Designing a nanobody against a Vibrionales DUF4376 domain-containing protein

One phenylalanine stands out on this target. It lies on a helix, an aromatic side chain among charged and polar neighbours, and much of the starting binder gathers around it. The target is a DUF4376 domain-containing protein from Vibrionales, and the binder is a nanobody. Every structure here is a computed model, and the words better and worse rest on predicted interface scores, not on measured affinities.

Target sequence: MISWPSLVKLDGDDELIYVASEQDFQAECSDMILGDDDHLIDSEGDSYSLKSHSNQLSLAKRADQYSVESVTKLIRNHEFQKAEVCLMKIHFLTIEEAIQSLAFERR
Starting nanobody: QVQLVESGGGLVQAGGSLRLSCAASGFSISDDIIAWYRQAPGKEREWVAAINRNGSITKYADSVKGRFTISRDNAKNTVYLQMNSLKPEDTAVYYCYVYDEKDYWGQGTQVTVSA

This is the structural model for those sequences.
Amino acid sequence: MISWPSLVKLDGDDELIYVASEQDFQAECSDMILGDDDHLIDSEGDSYSLKSHSNQLSLAKRADQYSVESVTKLIRNHEFQKAEVCLMKIHFLTIEEAIQSLAFERR
Amino acid sequence: QVQLVESGGGLVQAGGSLRLSCAASGFSISDDIIAWYRQAPGKEREWVAAINRNGSITKYADSVKGRFTISRDNAKNTVYLQMNSLKPEDTAVYYCYVYDEKDYWGQGTQVTVSA
Repeated sequence: MISWPSLVKLDGDDELIYVASEQDFQAECSDMILGDDDHLIDSEGDSYSLKSHSNQLSLAKRADQYSVESVTKLIRNHEFQKAEVCLMKIHFLTIEEAIQSLAFERR
Repeated sequence: QVQLVESGGGLVQAGGSLRLSCAASGFSISDDIIAWYRQAPGKEREWVAAINRNGSITKYADSVKGRFTISRDNAKNTVYLQMNSLKPEDTAVYYCYVYDEKDYWGQGTQVTVSA
């Protein structure tokens, strides 16, 4: 159901977490303290709330849908947090492309 | 519709100060990074300063560090650029910039610094 890769967005934090698969999601996020507005965004723009149940994460689909433009805005906020200053050149054609841009360290 | 309107430019002697304003309408800047760029005649547009959504992070081009200060007032939907110790090299058209579903630029305000 979830289209990988995906992003995890923590409310109030501009730093995004890249997640390549369900396995990576559980490995990266299982120990996190999660708020009600934290969510996962998949490569199709679907968003999922995050619930912790006895040390295991579960995902419930939300009504909110992301566009490539709204994901691009998240990427720009993330890159600014990480020291990037040339934000006007950050554009993507698809949500998947935008998410993939986070797979590597800034160079 | 989204609009950015710069103001505060003018003619000033070297060593002087100016304060630029960028007033936004058609969206709330509270969710956006805002940046200032400038373009001197015959040169490419260059980045000057940027500020994150709540103002906690500001960044500056090396050429303006220590002289320019970017700030924001989200209640007034406005971003400012305080320019101190101005040099002739600062002569340019200054633009504010935001991404909100697409790239938006203001019309620009001319800053001229005479010797």

Residues are numbered sequentially along each chain as shown, not by an antibody scheme. The phenylalanine is the target's Phe80. In the starting model, the binder's Ile33, Ala50, Asn52, Ile57 and Lys59 all pack against it. Nearby, the target's Leu87 and Met88 extend the greasy surface, while its Lys73 and Arg76 offer positive charge. The binder's Asp32 forms a salt bridge with Lys73, and its Asp103 forms one with Arg76. On a separate loop, the target's Asp14 pairs with the binder's Arg53.

1. What happens if Arg53 to Lys in CDR2 is combined with Tyr97 to Ile and Glu101 to Asn in CDR3? Predicted affinity is about the same, so the starting nanobody remains the best design so far. Lys53 keeps the salt bridge with the target's Asp14, probably because it carries the same positive charge as arginine. Ile97 still packs on Met88 but loses the hydrogen bond that Tyr97 made to Arg76. Asn101 now packs on Ser70, where Glu101 had only a marginal contact with Glu69.

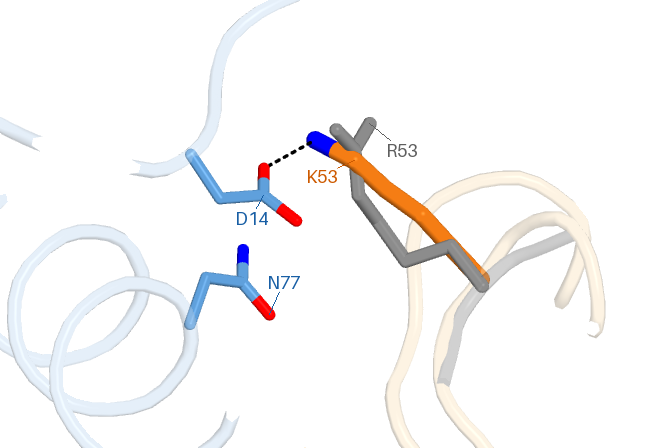
Arg53 to Lys on the binder, with the old side chain in gray, the new one in orange, and the target's Asp14 and Asn77 in blue. The close-ups each come from a single predicted structure, whose polar contacts are dashed; the text follows the consensus of the predictions, so the two can differ.

2. How does the binder respond to Ile33 to Val in CDR1, Asn52 to Leu in CDR2 and Tyr97 to Asp in CDR3? This mutant ranks worse in silico, and none of its mutations is kept. Before the change, Ile33 packs on the target's Asn77, Phe80 and Leu87, Asn52 packs on Phe80, and Tyr97 touches Met88 and hydrogen-bonds to Arg76. The model gives no trustworthy position for the replacements. A charged aspartate is probably a poor partner for greasy Met88, though the three mutations cannot be separated.

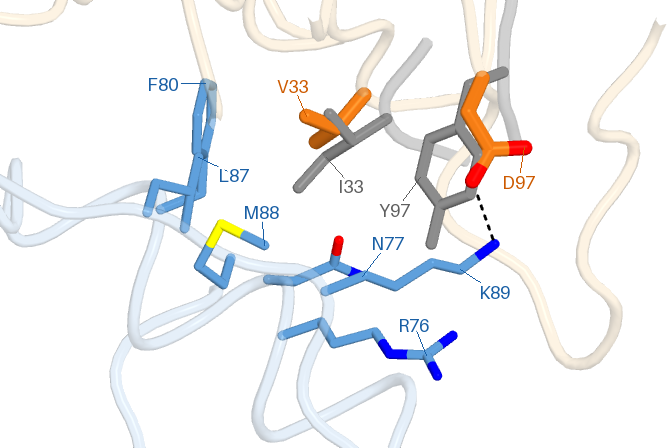
Ile33 to Val and Tyr97 to Asp, shown near the target's Arg76, Asn77, Phe80, Leu87, Met88 and Lys89.

3. Two tyrosines in CDR3 each lose a hydroxyl: Tyr97 to Phe and Tyr99 to Phe. Is the pair an improvement? It outperforms the starting nanobody in silico, and both mutations carry forward in the best design so far. Phe97 keeps its packing on the target's Met88 without the hydrogen bond to Arg76. Residue 99 moves from Thr72, Lys73 and Arg76 to Arg76, Leu87 and Met88. Losing polar hydroxyls beside greasy side chains may help. Elsewhere, the binder's Asp31 gains a salt bridge and a backbone hydrogen bond to Lys73.

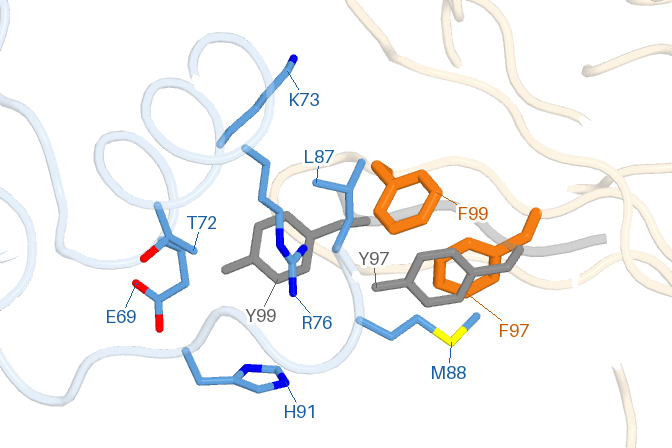
Tyr97 to Phe and Tyr99 to Phe, with the target's Glu69, Thr72, Lys73, Arg76, Leu87, Met88 and His91.

4. Suppose Asp32 to Asn in CDR1 is paired with Phe97 to Tyr in CDR3. Does the binder gain or lose? It is a poorer predicted binder, and the best design so far keeps Asp32 and Phe97. In that design, Asp32 forms a salt bridge with the target's Lys73, and Phe97 packs on Met88. The mutant's contacts cannot be read with confidence. Asparagine is neutral, so a lost ionic attraction to Lys73 is a reasonable suspicion, but the share of each mutation is unknown.

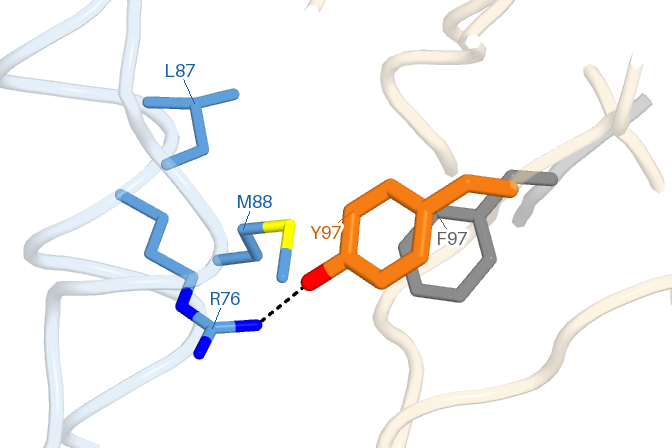
Phe97 to Tyr beside the target's Arg76, Leu87 and Met88.

5. Can Asp32 to Glu, which keeps the negative charge in CDR1, work alongside Glu101 to Gln in CDR3, which removes one? The mutant underperforms in silico, and the best design so far is unchanged. Asp32 had bridged to the target's Lys73, while Glu101 had packed on Glu69 and Ser70. No dependable new contacts emerge from the model. Glutamate is longer than aspartate and may not fit the same space, although the change at 101 could equally be responsible.

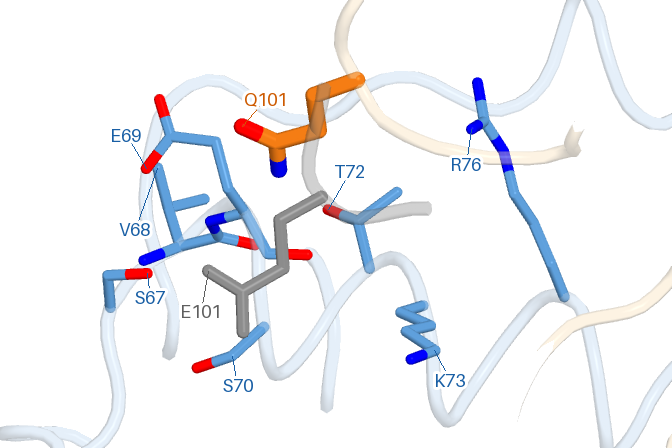
Glu101 to Gln, laid onto the earlier design's pose, near the target's Ser67, Val68, Glu69, Ser70, Thr72, Lys73 and Arg76.

6. What if Arg53 to Gly in CDR2 removes a side chain while Asp100 to Arg in CDR3 reverses a charge? Together they are expected to reduce affinity, and neither is retained. Arg53 had formed a salt bridge with the target's Asp14, and Asp100 had formed one with Lys73. The replacements have no reliable modelled placement. Arg100 would bring positive charge towards a positive lysine, which is a likely handicap, but glycine also gives up the charge at 53.

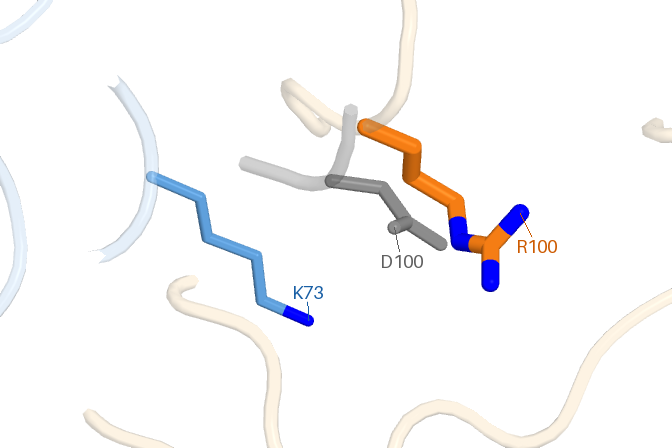
Asp100 to Arg beside the target's Lys73.

7. Could smaller, more polar side chains serve here, with Ile33 to Thr in CDR1, Phe97 to Ser in CDR3 and Glu101 to Gln also in CDR3? Predicted affinity is far lower, so the best design so far stands. Ile33 had packed on the target's Asn77, Phe80 and Leu87, Phe97 on Met88, and Glu101 on Glu69 and Ser70. The new arrangement is too uncertain to interpret. Threonine and serine probably cover the greasy surface less well, but the mutant does not isolate any one change.

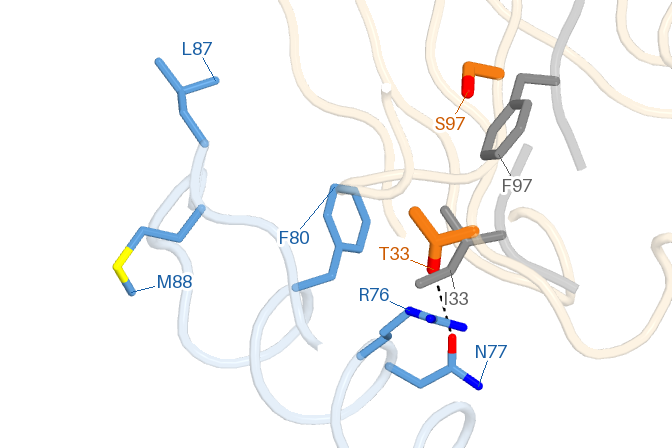
Ile33 to Thr and Phe97 to Ser, with the target's Arg76, Asn77, Phe80, Leu87 and Met88.

8. Does a large aromatic at Asn52 to Phe suit CDR2 when its neighbour changes too, by Arg53 to Gln? The mutant ranks much worse in silico, and both original residues remain. Asn52 had packed on the target's Phe80. Arg53 had paired with Asp14, despite sitting close to the like-charged Lys9. The model cannot settle where the new side chains go. Neutral glutamine cannot replace the salt bridge, which may contribute, and the bulk of Phe52 is another possible burden.

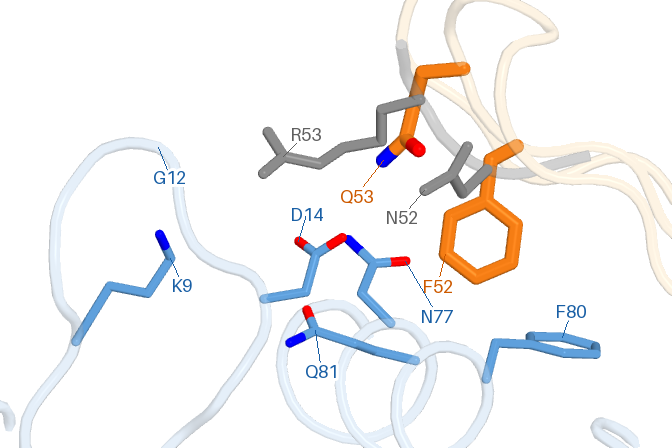
Asn52 to Phe and Arg53 to Gln near the target's Lys9, Gly12, Asp14, Asn77, Phe80 and Gln81.

9. Asp32 to Tyr in CDR1 and Ile57 to His in CDR2 both introduce rings. How does the binder fare? Far worse by prediction, leaving the best design so far as it was. The aspartate had its salt bridge with the target's Lys73, and Ile57 had packed on Phe80 and Gln81. Neither replacement settles into a pose worth trusting. Tyrosine lacks the negative charge that Lys73 would attract, which is one plausible cause, though the histidine may matter as well.

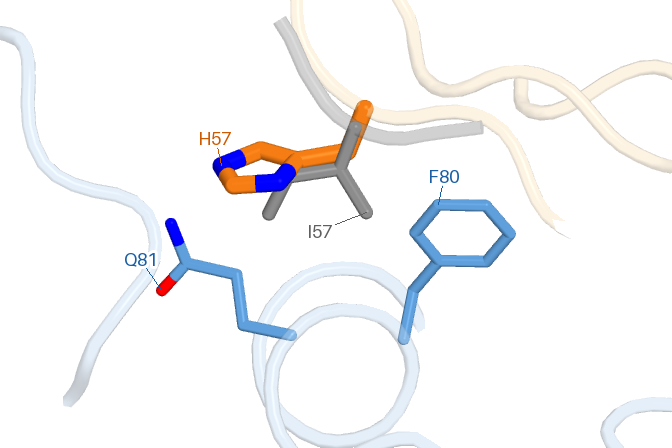
Ile57 to His beside the target's Phe80 and Gln81.

10. Are Ile51 to Ala in CDR2, Phe99 to Tyr in CDR3 and Asp103 to Glu, also in CDR3, gentle enough to be accepted? The combination is a poorer predicted binder and is not carried forward. Ile51 had made only a faint contact with the target's Phe80. Phe99 had packed on Arg76, Leu87 and Met88, and Asp103 had bridged to Arg76. What replaces these contacts is unclear. Tyr99 restores a polar hydroxyl near greasy residues, a possible cost, but the blame cannot be assigned.

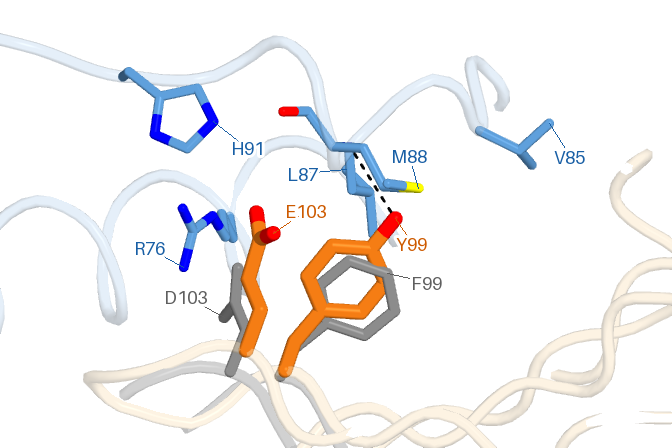
Phe99 to Tyr and Asp103 to Glu with the target's Arg76, Val85, Leu87, Met88 and His91.

11. What follows from Ile51 to Leu and Ile57 to Tyr in CDR2, joined by Phe99 to Ser in CDR3? A large drop in predicted affinity, and all three mutations are set aside. The original Ile57 packs on the target's Phe80 and Gln81, and Phe99 reaches Arg76, Leu87 and Met88, whereas Ile51 contributes little directly. The modelled mutant offers no firm contacts to compare. Serine is small and polar, so it probably leaves the surface around Leu87 and Met88 poorly covered.

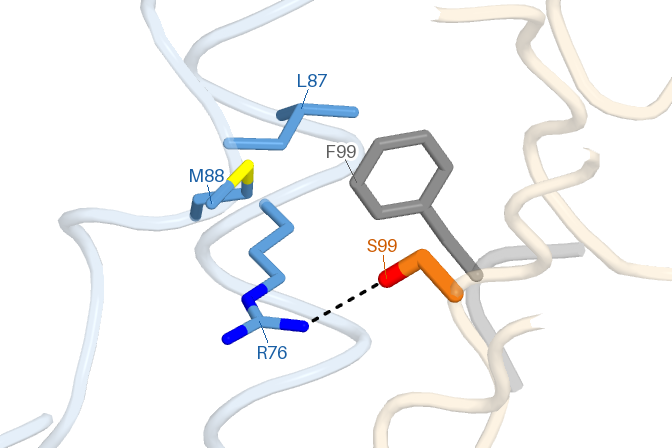
Phe99 to Ser near the target's Arg76, Leu87 and Met88.

12. Ile33 to Leu and Ile34 to Met in CDR1 preserve greasy character, while Phe97 to Tyr in CDR3 adds a hydroxyl. Is the set tolerated? It ranks worse in silico, and the best design so far does not change. Ile33 had packed on the target's Asn77, Phe80 and Leu87, and Phe97 on Met88, while Ile34 had no lasting target contact. The mutant's side chains are not placed dependably. Leucine has a different shape from isoleucine and may fit less well, but the tyrosine is also a candidate.

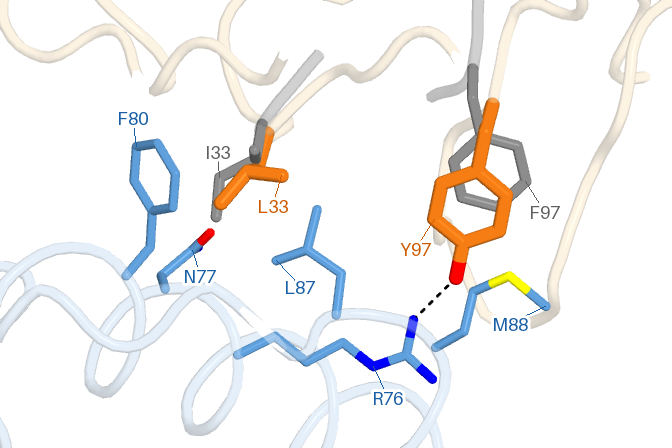
Ile33 to Leu and Phe97 to Tyr beside the target's Arg76, Asn77, Phe80, Leu87 and Met88.

13. What do Ile34 to Met in CDR1, Ala50 to Leu in CDR2 and Arg53 to Lys, also in CDR2, do together? They are expected to enhance affinity, and all three enter the best design so far. Leu50 packs on the target's Phe80, Val85 and Leu87, where Ala50 reached only Phe80. Lys53 keeps the salt bridge with Asp14 and is no longer flagged as crowding Lys9. Met34, like Ile34, has no stable target contact. Some contacts disappear elsewhere, including the Asp31 salt bridge with Lys73, so the contacts alone do not identify the source of the gain.

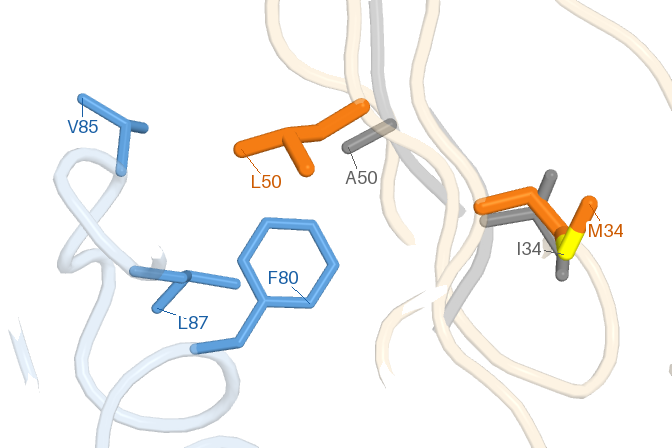
Ile34 to Met and Ala50 to Leu, with the target's Phe80, Val85 and Leu87.

14. How does this design take Asp32 to Asn in CDR1, Leu50 to Ala in CDR2 and Phe97 to Tyr in CDR3? Its predicted affinity falls sharply, and the three residues stay as they were. This time the contacts are readable. Asn32 replaces the salt bridge to the target's Lys73 with a hydrogen bond, Ala50 keeps Phe80 but not Val85 or Leu87, and Tyr97 still packs on Met88. The missing charge at 32 probably weakens the attraction to Lys73, though it need not explain the whole fall.

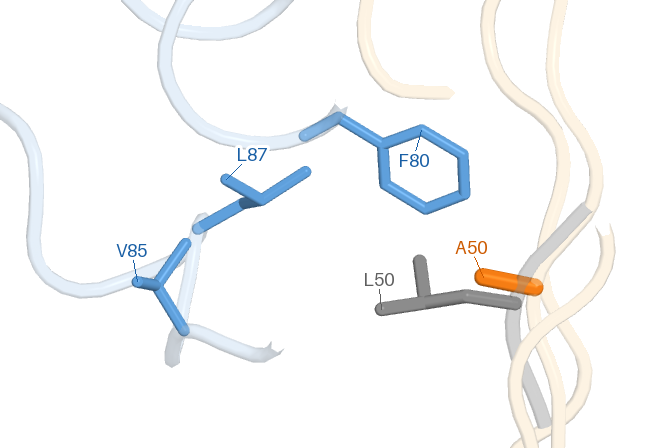
Leu50 to Ala beside the target's Phe80, Val85 and Leu87.

15. Would larger side chains in CDR2, through Leu50 to Phe and Ile57 to Arg, serve the binder? They make it a much poorer predicted binder, so both are dropped. Phe50 retains the target's Phe80 and Leu87 but loses Val85, and Arg57 still packs on Phe80. The binder's Lys59 even gains hydrogen bonds to the backbone of Phe80 and Lys82. Placing a charged arginine where a greasy isoleucine had met Phe80 may be costly, but the contact changes do not fully account for so large a loss.

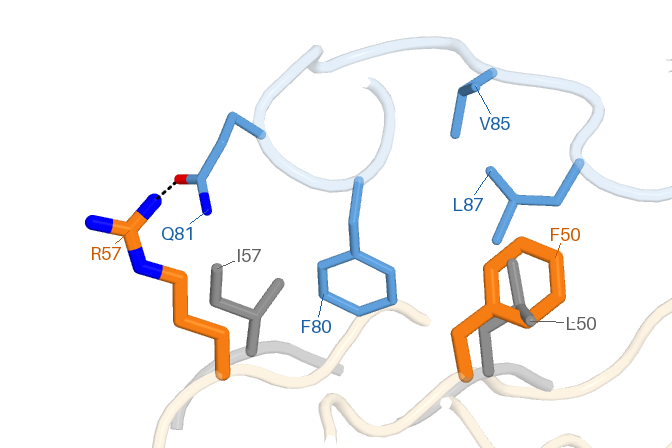
Leu50 to Phe and Ile57 to Arg near the target's Phe80, Gln81, Val85 and Leu87.

16. Do mutations away from the target matter, such as Ser28 to Thr in CDR1 with Lys102 to Val in CDR3? This mutant ranks worse in silico, and the best design so far keeps Ser28 and Lys102. None of the four side chains, old or new, holds a steady contact with the target. The model even adds a salt bridge from the binder's Asp31 to Lys73 and a hydrogen bond from Lys59 to the backbone of Phe80. The contacts therefore leave the result unexplained.

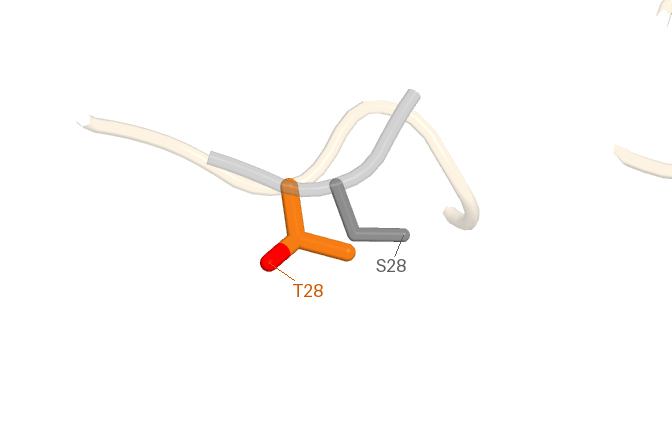
Ser28 to Thr on the binder, where no target residue is close enough to be drawn.

17. Lys59 to Tyr in CDR2 trades a charge for an aromatic ring, and Asp100 to Ala in CDR3 removes a charge. What is the net effect? The mutant outperforms its parent in silico, and both mutations join the best design so far. Lys59 had packed on the target's Phe80 and Val85. Tyr59 packs on both and on Ala83, and hydrogen-bonds to the backbone of Phe80. Ala100 gives up the salt bridge with Lys73, but Asp31 regains one there. The broader contact of the aromatic ring may help, though the two mutations are not separated.

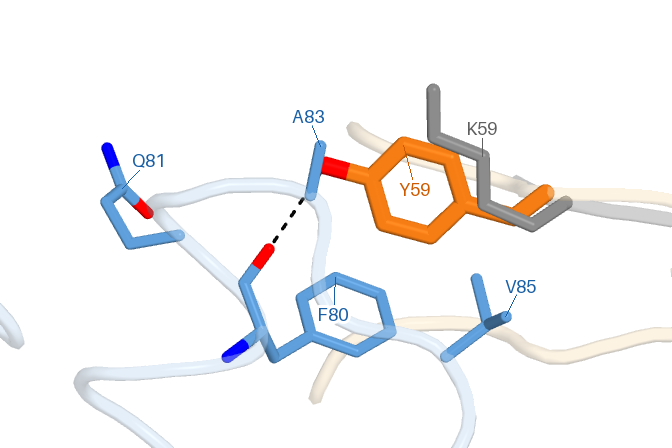
Lys59 to Tyr with the target's Phe80, Gln81, Ala83 and Val85.

18. If Asp32 to Ala in CDR1 is made together with Lys102 to Val in CDR3, does the interface hold? Predicted affinity is far lower, and neither mutation is adopted. Asp32 had formed its salt bridge with the target's Lys73, whereas Lys102 had no steady target contact. The mutant's own pose is too uncertain to show what replaces them. Alanine has no charge to offer Lys73, which makes the loss at 32 a plausible cause, but valine at 102 was changed at the same time.

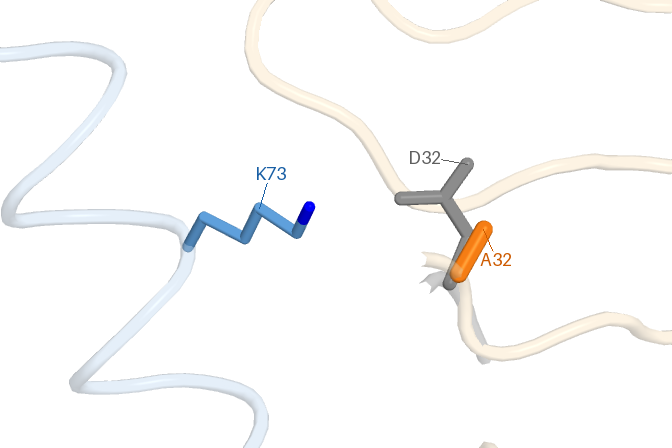
Asp32 to Ala, laid onto the earlier design's pose, beside the target's Lys73.

19. Finally, how do Leu50 to Ala in CDR2 and Lys102 to Val in CDR3 perform as a pair? The mutant ranks better in silico, and both mutations are accepted. Ala50 packs on the target's Phe80 but gives up the contacts that Leu50 made with Val85 and Leu87. Residue 102 has no steady target contact before or after. Glu101 gains packing on Glu69. These changes do not clearly explain the improvement, which is a reminder that more contacts need not mean a better prediction.

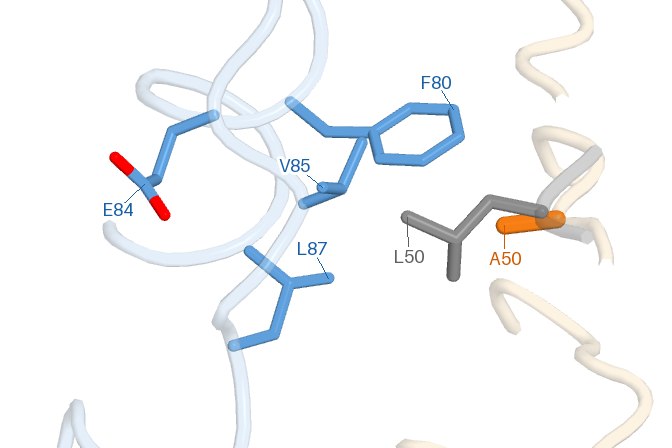
Leu50 to Ala near the target's Phe80, Glu84, Val85 and Leu87.

This last mutant is the overall best, and it ranks far better in silico than the starting nanobody. It differs from the start by Ile34 to Met, Arg53 to Lys, Lys59 to Tyr, Tyr97 to Phe, Tyr99 to Phe, Asp100 to Ala and Lys102 to Val. Position 50 is alanine again.

Final nanobody: QVQLVESGGGLVQAGGSLRLSCAASGFSISDDIMAWYRQAPGKEREWVAAINKNGSITYYADSVKGRFTISRDNAKNTVYLQMNSLKPEDTAVYYCFVFAEVDYWGQGTQVTVSA

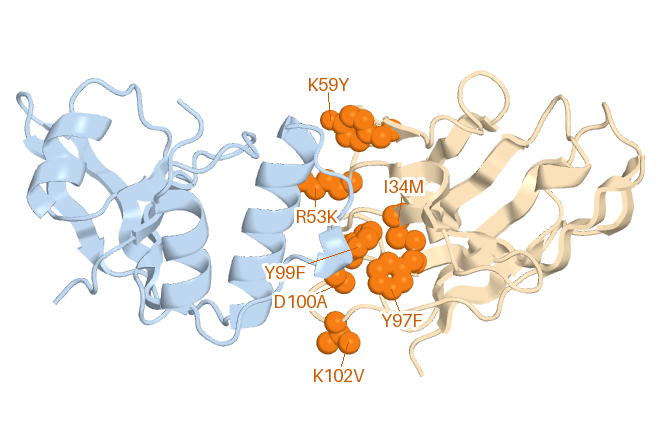
The whole final complex, with the target in pale blue, the binder in pale orange, and the side chains that differ from the start as orange spheres.

What does this target want from a binder? The predictions favor a greasy centre ringed by well-placed charges. Around the target's Phe80, they favor isoleucine at binder positions 33 and 57. Valine, threonine and leucine at 33, and histidine, tyrosine and arginine at 57, all appear in mutants that rank worse, though always with other mutations. Asn52 also belongs here, since leucine and phenylalanine fare no better in its place. Tyr59 adds an aromatic ring and a hydrogen bond to the target's backbone.

Against Leu87 and Met88, the predictions favor phenylalanine at 97 and 99. Polar or charged replacements there accompany losses, so they are best avoided.

For charge, Asp32 facing the target's Lys73 is the most consistent lesson: asparagine, glutamate, tyrosine and alanine all appear in losing mutants, though never alone. Position 53 favors a positive side chain facing Asp14, and lysine serves. Asp103 pairs with Arg76, and its one replacement, glutamate, came in a losing mutant. At 100, alanine is accepted, while arginine, facing Lys73, came with a loss.

Some positions stay open. Alanine and leucine at 50 each appear in both better and worse mutants, while phenylalanine appears only in a worse one. Glutamine at 101 accompanied two losses, but asparagine made no clear difference. Methionine at 34 and valine at 102 had mixed results without touching the target. Tyr37, Trp47 and Trp105 pack on Met88 or Val85 but were never varied, so keeping them is prudent rather than proven. Whether any of these nanobodies truly binds remains unknown until it is measured.